The target is the bacterial probable chemoreceptor glutamine deamidase CheD: MKKISVVHVGQGEFMTGEGEDLVLTTVLGSCVSVCLFDPERKVGGMNHFLVPESRSGSLRESRSGVHAMELLINAIMKAGARREHLCAKIFGGSRMIDGGTDIGAMNSRFALQFIKNEGIRCAGVDVGGTLGRKIRFWPGTGKAQRKFLEDFVSTEAALLRTRQTTARPFPEVEFF

The starting nanobody, numbered sequentially, is: EVQLVESGGGLVQAGGSLRLSCVASGITFRDSLNAWYRQPPGNERDWVATILDDITVYADSVKGRFTVSRDNAKNTLYLQMNSLEPEDTATYYCWDLDNGIWGQGTLVTVSS

Predicted complex (target, then binder):
């Protein structure tokens, strides 16, 4: 009987793997996860990221999103994938907070634009709505499962409120 | 009231063409991310195509045969389906990301 390994991928992280006994999992609110796999080499990976709002409301540039995708692609390539074989499945991007900028939509748009611009084949898109998602991804086969989470708001919203209550004028001005 | 209504489905012979329409009311498609999905009989719903501004992405099974487009003045999403095959038989659904809503579907049957 094969032992199944389950590895969680948090915000700002990525993981690669192979074999049918490895499952990558993540929980998404407004963030997106791009799951990449090479069906011929049977290796893949998953990331979990968000795109900071650009100045003037533009999505013209996202260094954090590009960085997250480059890290994942490079890691999968080092694990034996070929770039021309890569297929993508994209998840997440929910509207978690009423009012203001729809961060989920911004993340979803970035991920789709990136995949298109890089010439990566897109095998699935499940983004948007108002519910959180739990994703399971099998990097060795490219199989993915999505479960909606009706009560997910507590974790992501709590993290946002905690950052705001630390008395920072802007979240990014207090980096180490 | 907010809704999406698909139309244009029907019975067509293999190799034929159909054009599906999805009319939005109560919302606007302008600048939204829209998609087509399909549910073959007895199977789960599959993604077909996505459009965001001038970006279009297609499932491999339909690439080169299907074209998604949008007319913002008519608030309508289209799916042009050419070179239809029996495996394209399904109920086709319209999706709008920004409002998180589905249409009710339109049935396409491709006979051999």
């Amino acid at each position: 009987m094969k032992k199944i390994s389950v590895v969680h991928v948090g915000q700002g992280e990525f993981m690669t793997g192979e074999g049918e006994d490895l499952v990558l999992t993540t929980v998404l609110g407004s963030c997106v996860s791009v799951c990449l796999f090479d069906p011929e080499r049977k290796v893949g990976g998953m990331n979990h990221f968000l795109v900071p709002e650009s100045r003037s409301g533009s999505l013209r540039e996202s260094r954090s999103g590009v960085h997250a995708m480059e890290l994942l692609i490079n890691a999968i390539m080092k694990a034996g994938a070929r770039r021309e074989h890569l297929c993508a499945k994209i998840f997440g991007g929910s509207r978690m907070i009423d009012g203001g900028t729809d961060i989920g939509a911004m993340n979803s748009r970035f991920a789709l634009q990136f995949i298109k611009n890089e010439g990566i084949r897109c095998a699935g898109v499940d983004v948007g709505g108002t519910l959180g998602r739990k994703i399971r991804f099998w990097p060795g086969t490219g199989k993915a499962q999505r479960k909606f989470l009706e009560d997910f708001v507590s974790t992501e919203a709590a993290l946002l409120r905690t950052r705001q209550t630390t008395a920072r004028p802007f979240p990014e001005v207090e980096f180490f | 009231e907010v809704q999406l209504v698909e139309s244009g489905g029907g019975l067509v012979q293999a190799g034929g063409s159909l054009r599906l329409s999805c009319v939005a009311s109560g919302i606007t498609f302008r600048d939204s991310l829209n998609a087509w999905y399909r549910q073959p009989p007895g199977n789960e719903r599959d993604w077909v195509a996505t459009i965001l501004d001038d970006i279009t992405v297609y499932a491999d099974s339909v690439k080169g045969r299907f074209t998604v487009s949008r007319d913002n003045a008519k608030n309508t999403l289209y799916l042009q389906m050419n070179s239809l095959e029996p495996e394209d038989t399904a109920t086709y659904y319209c999706w709008d990301l920004d409002n998180g809503i589905w249409g009710q579907g339109t049935l396409v049957t491709v006979s051999s």

All structures and binding changes here are computed predictions, not experimental observations.

## Variant 1

What do L52K and T56I do in the nanobody's CDR2? They are expected to reduce affinity. One adds a positive charge and the other removes a hydroxyl, but neither design has a reliable placement on CheD to explain the result. The starting design remains the parent.

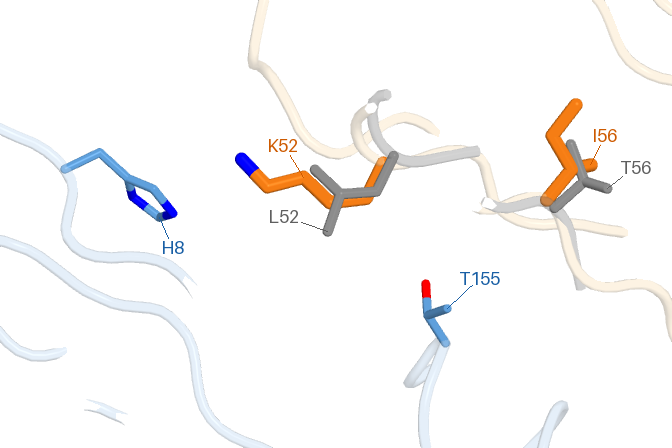
L52K and T56I with target H8 and T155, the parent overlaid on the new pose (old side chains gray, new ones orange, target residues blue). Only one of the repeated predictions is pictured each time, with dashes for its possible hydrogen bonds; some don't hold up in repeat predictions, and the text doesn't count them.

## Variant 2

How does F29L in CDR1 fare with L97K and N99H in CDR3? This combination is expected to reduce affinity and is dropped. CDR1 loses an aromatic ring and CDR3 gains charge, though the binding geometry stays too uncertain to say which matters.

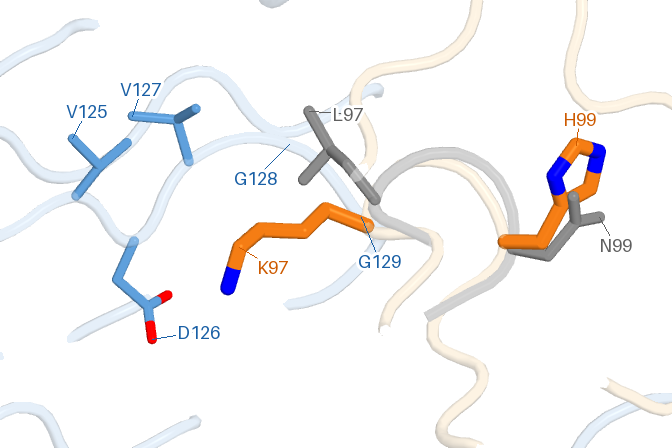
L97K and N99H beside target V125 to G129, the parent overlaid on the new pose.

## Variant 3

What if Y58K in CDR2 joins L97I and D98K in CDR3? Reduced affinity is expected, so the parent stays. The two lysines make the binder more positive, but there are no trustworthy contacts to interpret.

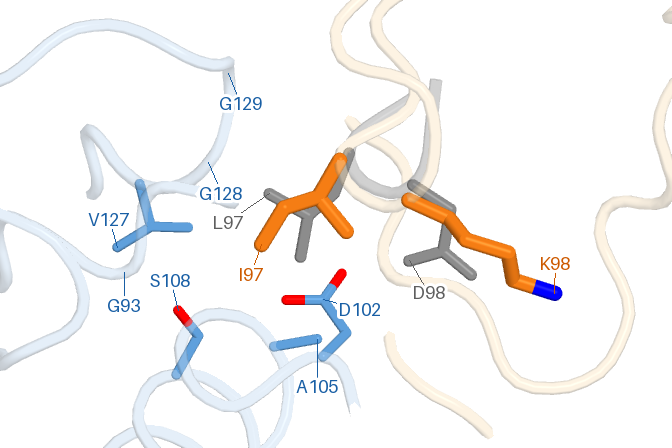
L97I and D98K near target D102, A105, S108 and V127.

## Variant 4

What comes of pairing L33I in CDR1 with L97Y in CDR3? The pair is expected to enhance affinity, and this variant becomes the parent.

A well-defined complex now emerges. The binder's I33 rests against V127 on a target strand. Its Y97 lies along target V125 to G128, hydrogen-bonds to the V125 backbone, and makes a main-chain hydrogen bond with G129. Tyrosine offers both a broad ring and a hydroxyl, which may suit an exposed strand, although neither replacement is tested alone.

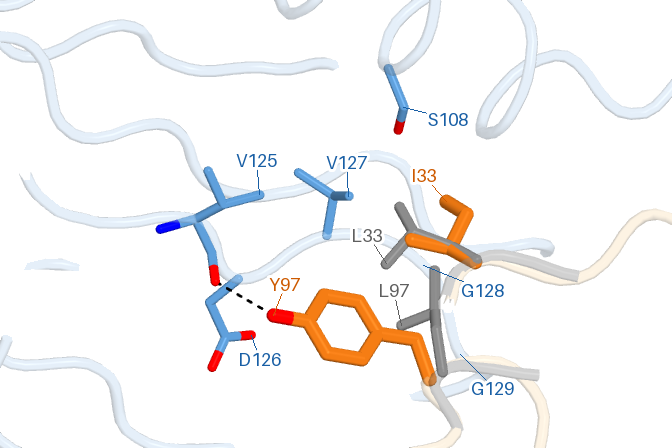
L97Y and L33I with target S108 and V125 to G129, the previous parent overlaid on the new pose.

## Variant 5

How does CDR2 respond to L52Y, D53Y and I55D? They are expected to reduce affinity sharply and are discarded. In the parent, L52 touches target R109 and L112, D53 forms a salt bridge with R109, and I55 meets L112 and Q113. The variant has no dependable pose, plausibly because it removes that bridge while bringing bulk and charge to a hydrophobic patch on the helix.

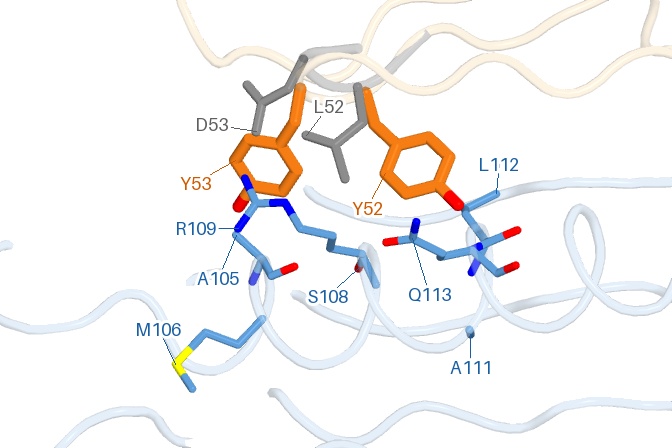
L52Y and D53Y near target R109, L112 and Q113, the variant overlaid on the parent's pose.

## Variant 6

What happens with D53Q and Y97W? A large reduction in affinity is expected, and the parent stands. Glutamine lacks the charge that pairs with target R109, and tryptophan lacks the tyrosine hydroxyl available to the V125 backbone. Either loss could explain why the binder no longer settles into a clear position.

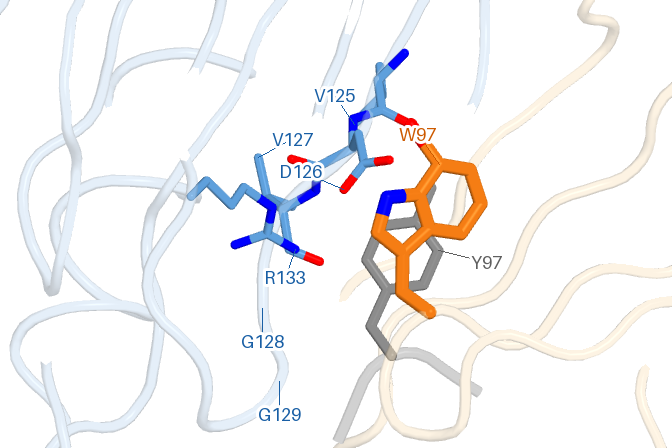
Y97W beside target V125 to G129 and R133.

## Variant 7

Where do D53H, D98Q and N99D lead? They too are expected to reduce affinity greatly, and are not kept. The parent's D98 only grazes target G129 and T130, and its N99 has no lasting partner. Losing the acid that faces target R109 is therefore a likelier cause, though the variant's own contacts are unresolved.

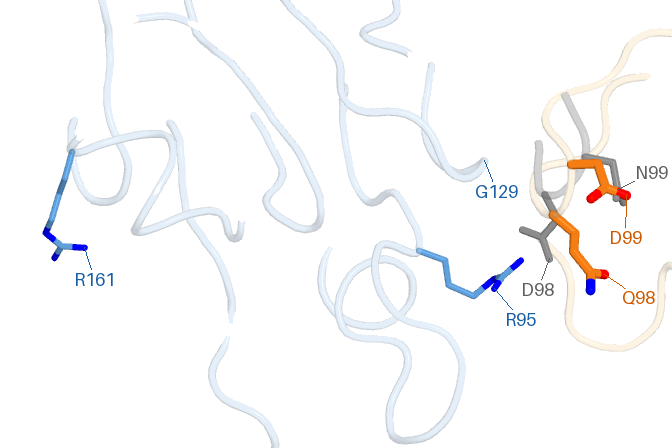
D98Q and N99D with target R95, G129 and R161.

## Variant 8

What about T56P in CDR2 with N99R in CDR3? These replacements are expected to reduce affinity substantially, leaving the parent in place. Its T56 only brushes target K116, so direct contacts do not explain why the pose becomes uncertain. Proline might distort the CDR2 backbone, or the added charge might be unwelcome.

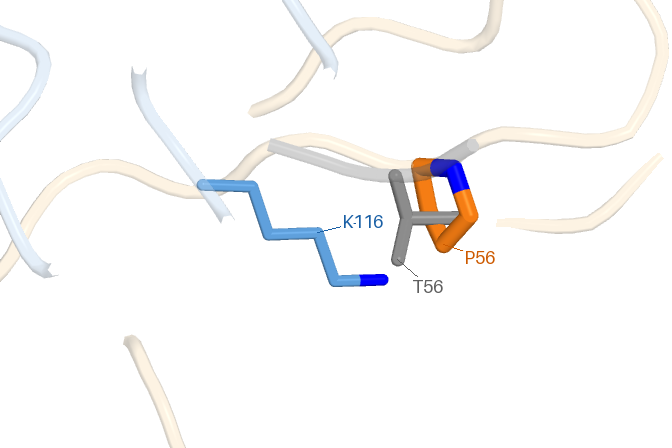
T56P beside target K116.

## Variant 9

How does Y97W behave alongside I33V? The expectation is much reduced affinity, so neither is adopted. Valine shortens the side chain that meets target V127, while tryptophan puts a larger ring where tyrosine follows the strand. No reliable pose remains. Y97W also appears in variant 6, which casts suspicion on it without isolating it.

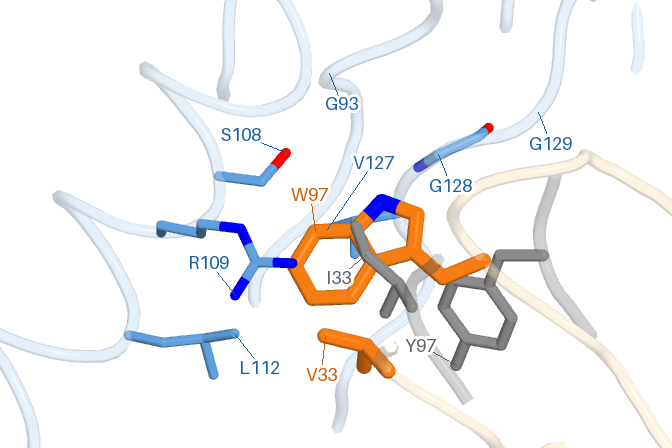
Y97W and I33V among target S108, R109, L112 and V127 to G129.

## Variant 10

What follows from V57A and a return to leucine with Y97L? Together they are expected to reduce affinity severely, and the parent is retained. Alanine trims a CDR2 side chain that touches target L112 and C122, and leucine cannot reproduce tyrosine's hydrogen bond to the strand. Weakening both patches may be why the placement becomes doubtful.

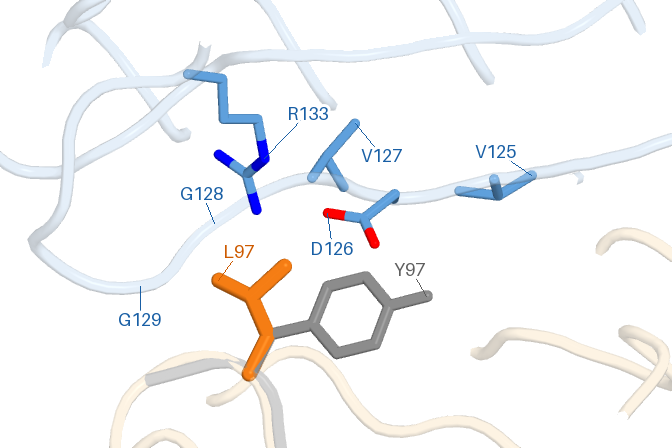
Y97L with target V125 to G129 and R133, the variant overlaid on the parent's pose.

## Variant 11

What do two tryptophans, T56W and Y58W, bring to CDR2? They are expected to reduce affinity and are set aside. The parent's T56 and Y58 lightly touch target K116 and C122, respectively. Larger rings yield no credible complex, perhaps because these sites cannot accommodate them.

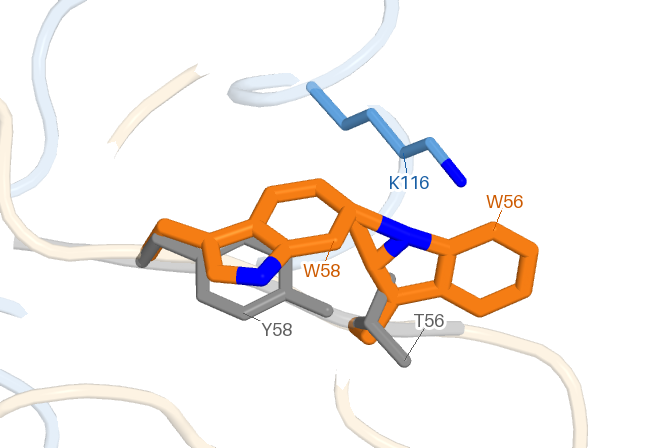
T56W and Y58W with target K116.

## Variant 12

What is the effect of D53E with Y97P? This pair is expected to enhance affinity greatly, making it the new parent.

The binder's E53 keeps the salt bridge to target R109, using a side chain one carbon longer. P97 gives up tyrosine's hydrogen bonds and rests only on target G128. Meanwhile the binder shifts, so that its L52 also reaches target S108 and its T56 gains a backbone hydrogen bond to K116. A longer acid and a stiffer CDR3 may allow a better overall fit, but their contributions cannot be separated.

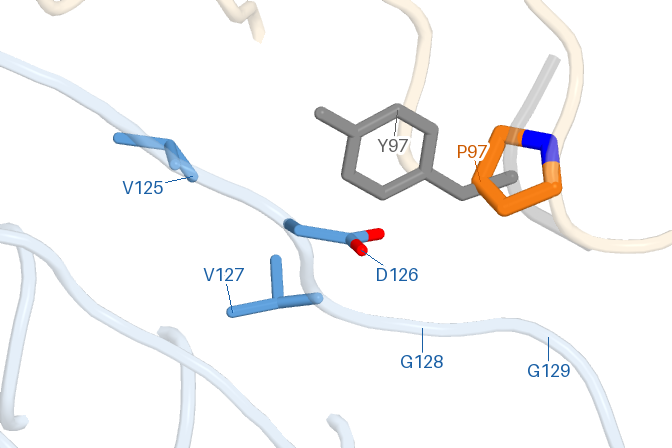
Y97P beside target V125 to G129.

## Variant 13

How do the conservative replacements D54E and D98N compare? Affinity is expected to stay about the same, and the parent is kept. The binder's D54 forms a salt bridge with target R109 that E54 does not sustain, while N98, like D98, merely skims target G129 and T130. That bridge seems dispensable, perhaps because E53 remains available.

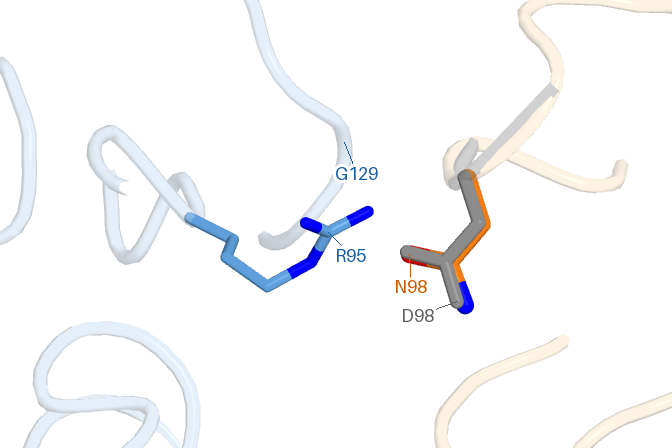
D98N near target R95 and G129.

## Variant 14

What if L52I and I55Y are combined with D98E? The trio is expected to reduce affinity and is not carried forward.

On the target helix, I52 loses leucine's contact with S108, Y55 meets L112 and K116 instead of R109 and Q113, and E98 gains a salt bridge to R109. The binder moves, separating its I33 from target V127 and its W47 from C122, and breaking the T56 hydrogen bond. The new helix contacts apparently do not repay these losses.

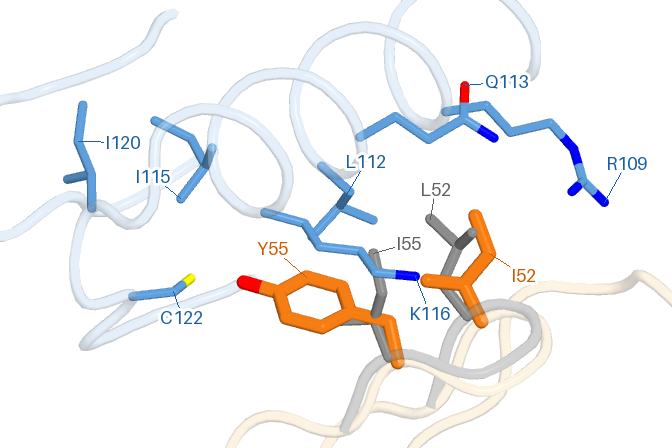
I55Y and L52I with target R109, L112, Q113 and K116, the parent overlaid on the new pose.

## Variant 15

What results from I33Q, I55T and Y58I? They are expected to reduce affinity markedly, so the parent holds. The binder's Q33 still meets target V127, T55 gains a hydrogen bond to Q113, and I58 stays marginal at C122. These contacts do not explain the drop, though placing polar groups against hydrophobic V127 and L112 may carry a cost in shedding water.

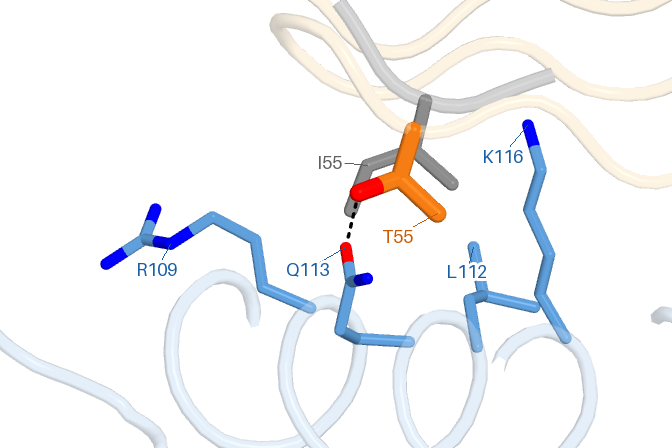
I55T among target R109, L112, Q113 and K116.

## Variant 16

How does CDR1 take F29L and D31G? Essentially unchanged affinity is expected, and the parent continues. Neither position holds a persistent target contact before or after, which may be why losing a ring and a charge matters little.

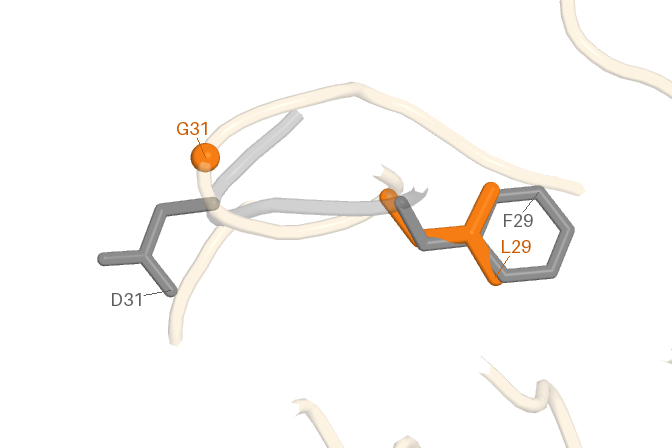
F29L and D31G, with no target residue close enough to draw.

## Variant 17

What do T56E, V57M and P97H do together? They are expected to reduce affinity steeply and are rejected.

The binder's E56 preserves the backbone bond to target K116, M57 extends to I115 and K116, and H97 adds contacts including a hydrogen bond to S108. Yet the pose shifts, pulling binder I33 off target V127, T50 off V125 and L52 off S108. The larger side chains may gain their contacts at the expense of their neighbors' fit.

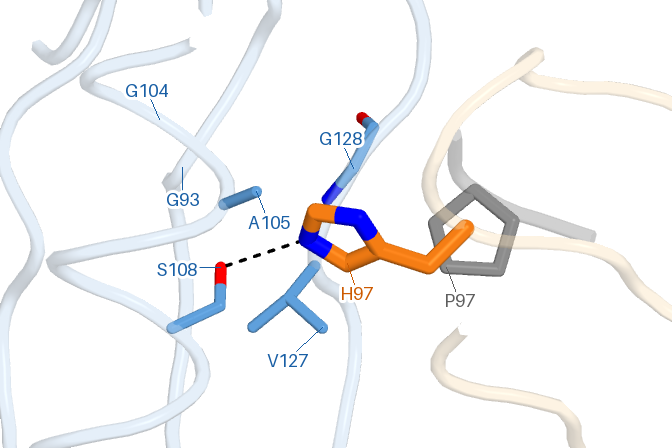
P97H near target A105, S108, V127 and G128, the parent overlaid on the new pose.

## Variant 18

How do R30S and I33V in CDR1 fare with N99H in CDR3? They are expected to enhance affinity, and all are kept. The pose shifts, with the smaller V33 still against target V127, while binder positions 30 and 99 remain without steady partners. The contacts offer no clear cause. I33V and N99H each appear in an earlier losing variant, so a group's outcome need not apply to each member.

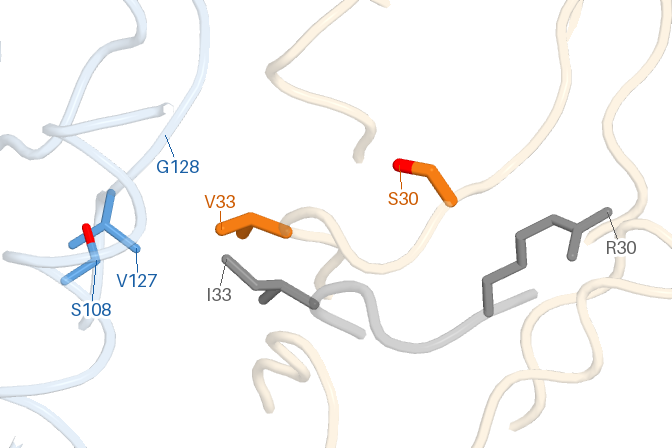
I33V and R30S with target S108, V127 and G128.

## What CheD wants from a binder

Variant 18 is the best design overall. Its replacements R30S, L33V, D53E, L97P and N99H are together expected to enhance affinity greatly over the start.

Its sequence is: EVQLVESGGGLVQAGGSLRLSCVASGITFSDSVNAWYRQPPGNERDWVATILEDITVYADSVKGRFTVSRDNAKNTLYLQMNSLEPEDTATYYCWDPDHGIWGQGTLVTVSS

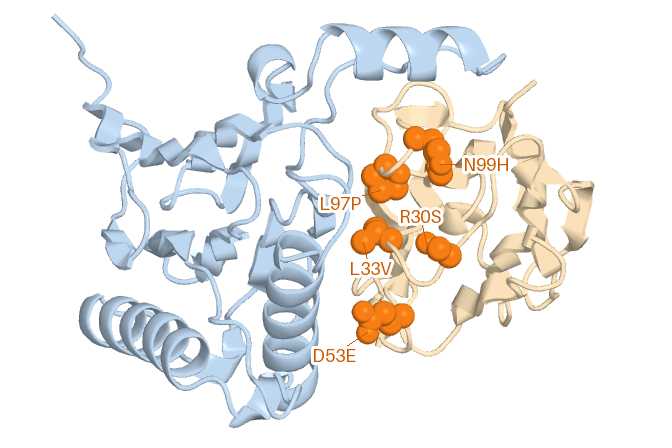
The final complex, with CheD pale blue, the nanobody pale orange and side chains that differ from the start as orange spheres.

The predictions favor a binder that holds the target's helix and neighboring strand at once. On the helix, they favor an acid at binder position 53 facing target R109, with the second acid at 54 less important. The binder's aliphatic L52, I55 and V57 cover the surface around target R109, L112 and Q113, while its T56 makes a backbone hydrogen bond to K116.

Along the strand, they favor a small branched hydrophobic residue at binder position 33 against target V127 and, alongside E53, proline at 97 against G128. Unchanged binder residues complete the interface: Y37 hydrogen-bonds to the target's V125 backbone, W47 covers C122 to V125, and T50 touches V125. Binder D60 meets target R121, W95 meets F148, and D98 hydrogen-bonds to the G129 backbone.

The predictions disfavor combinations that remove the acid at 53, put polar residues at 33 and 55, crowd CDR2 with large rings, or trade established strand packing for new helix contacts. Because every variant carries several replacements, each of these preferences remains an inference.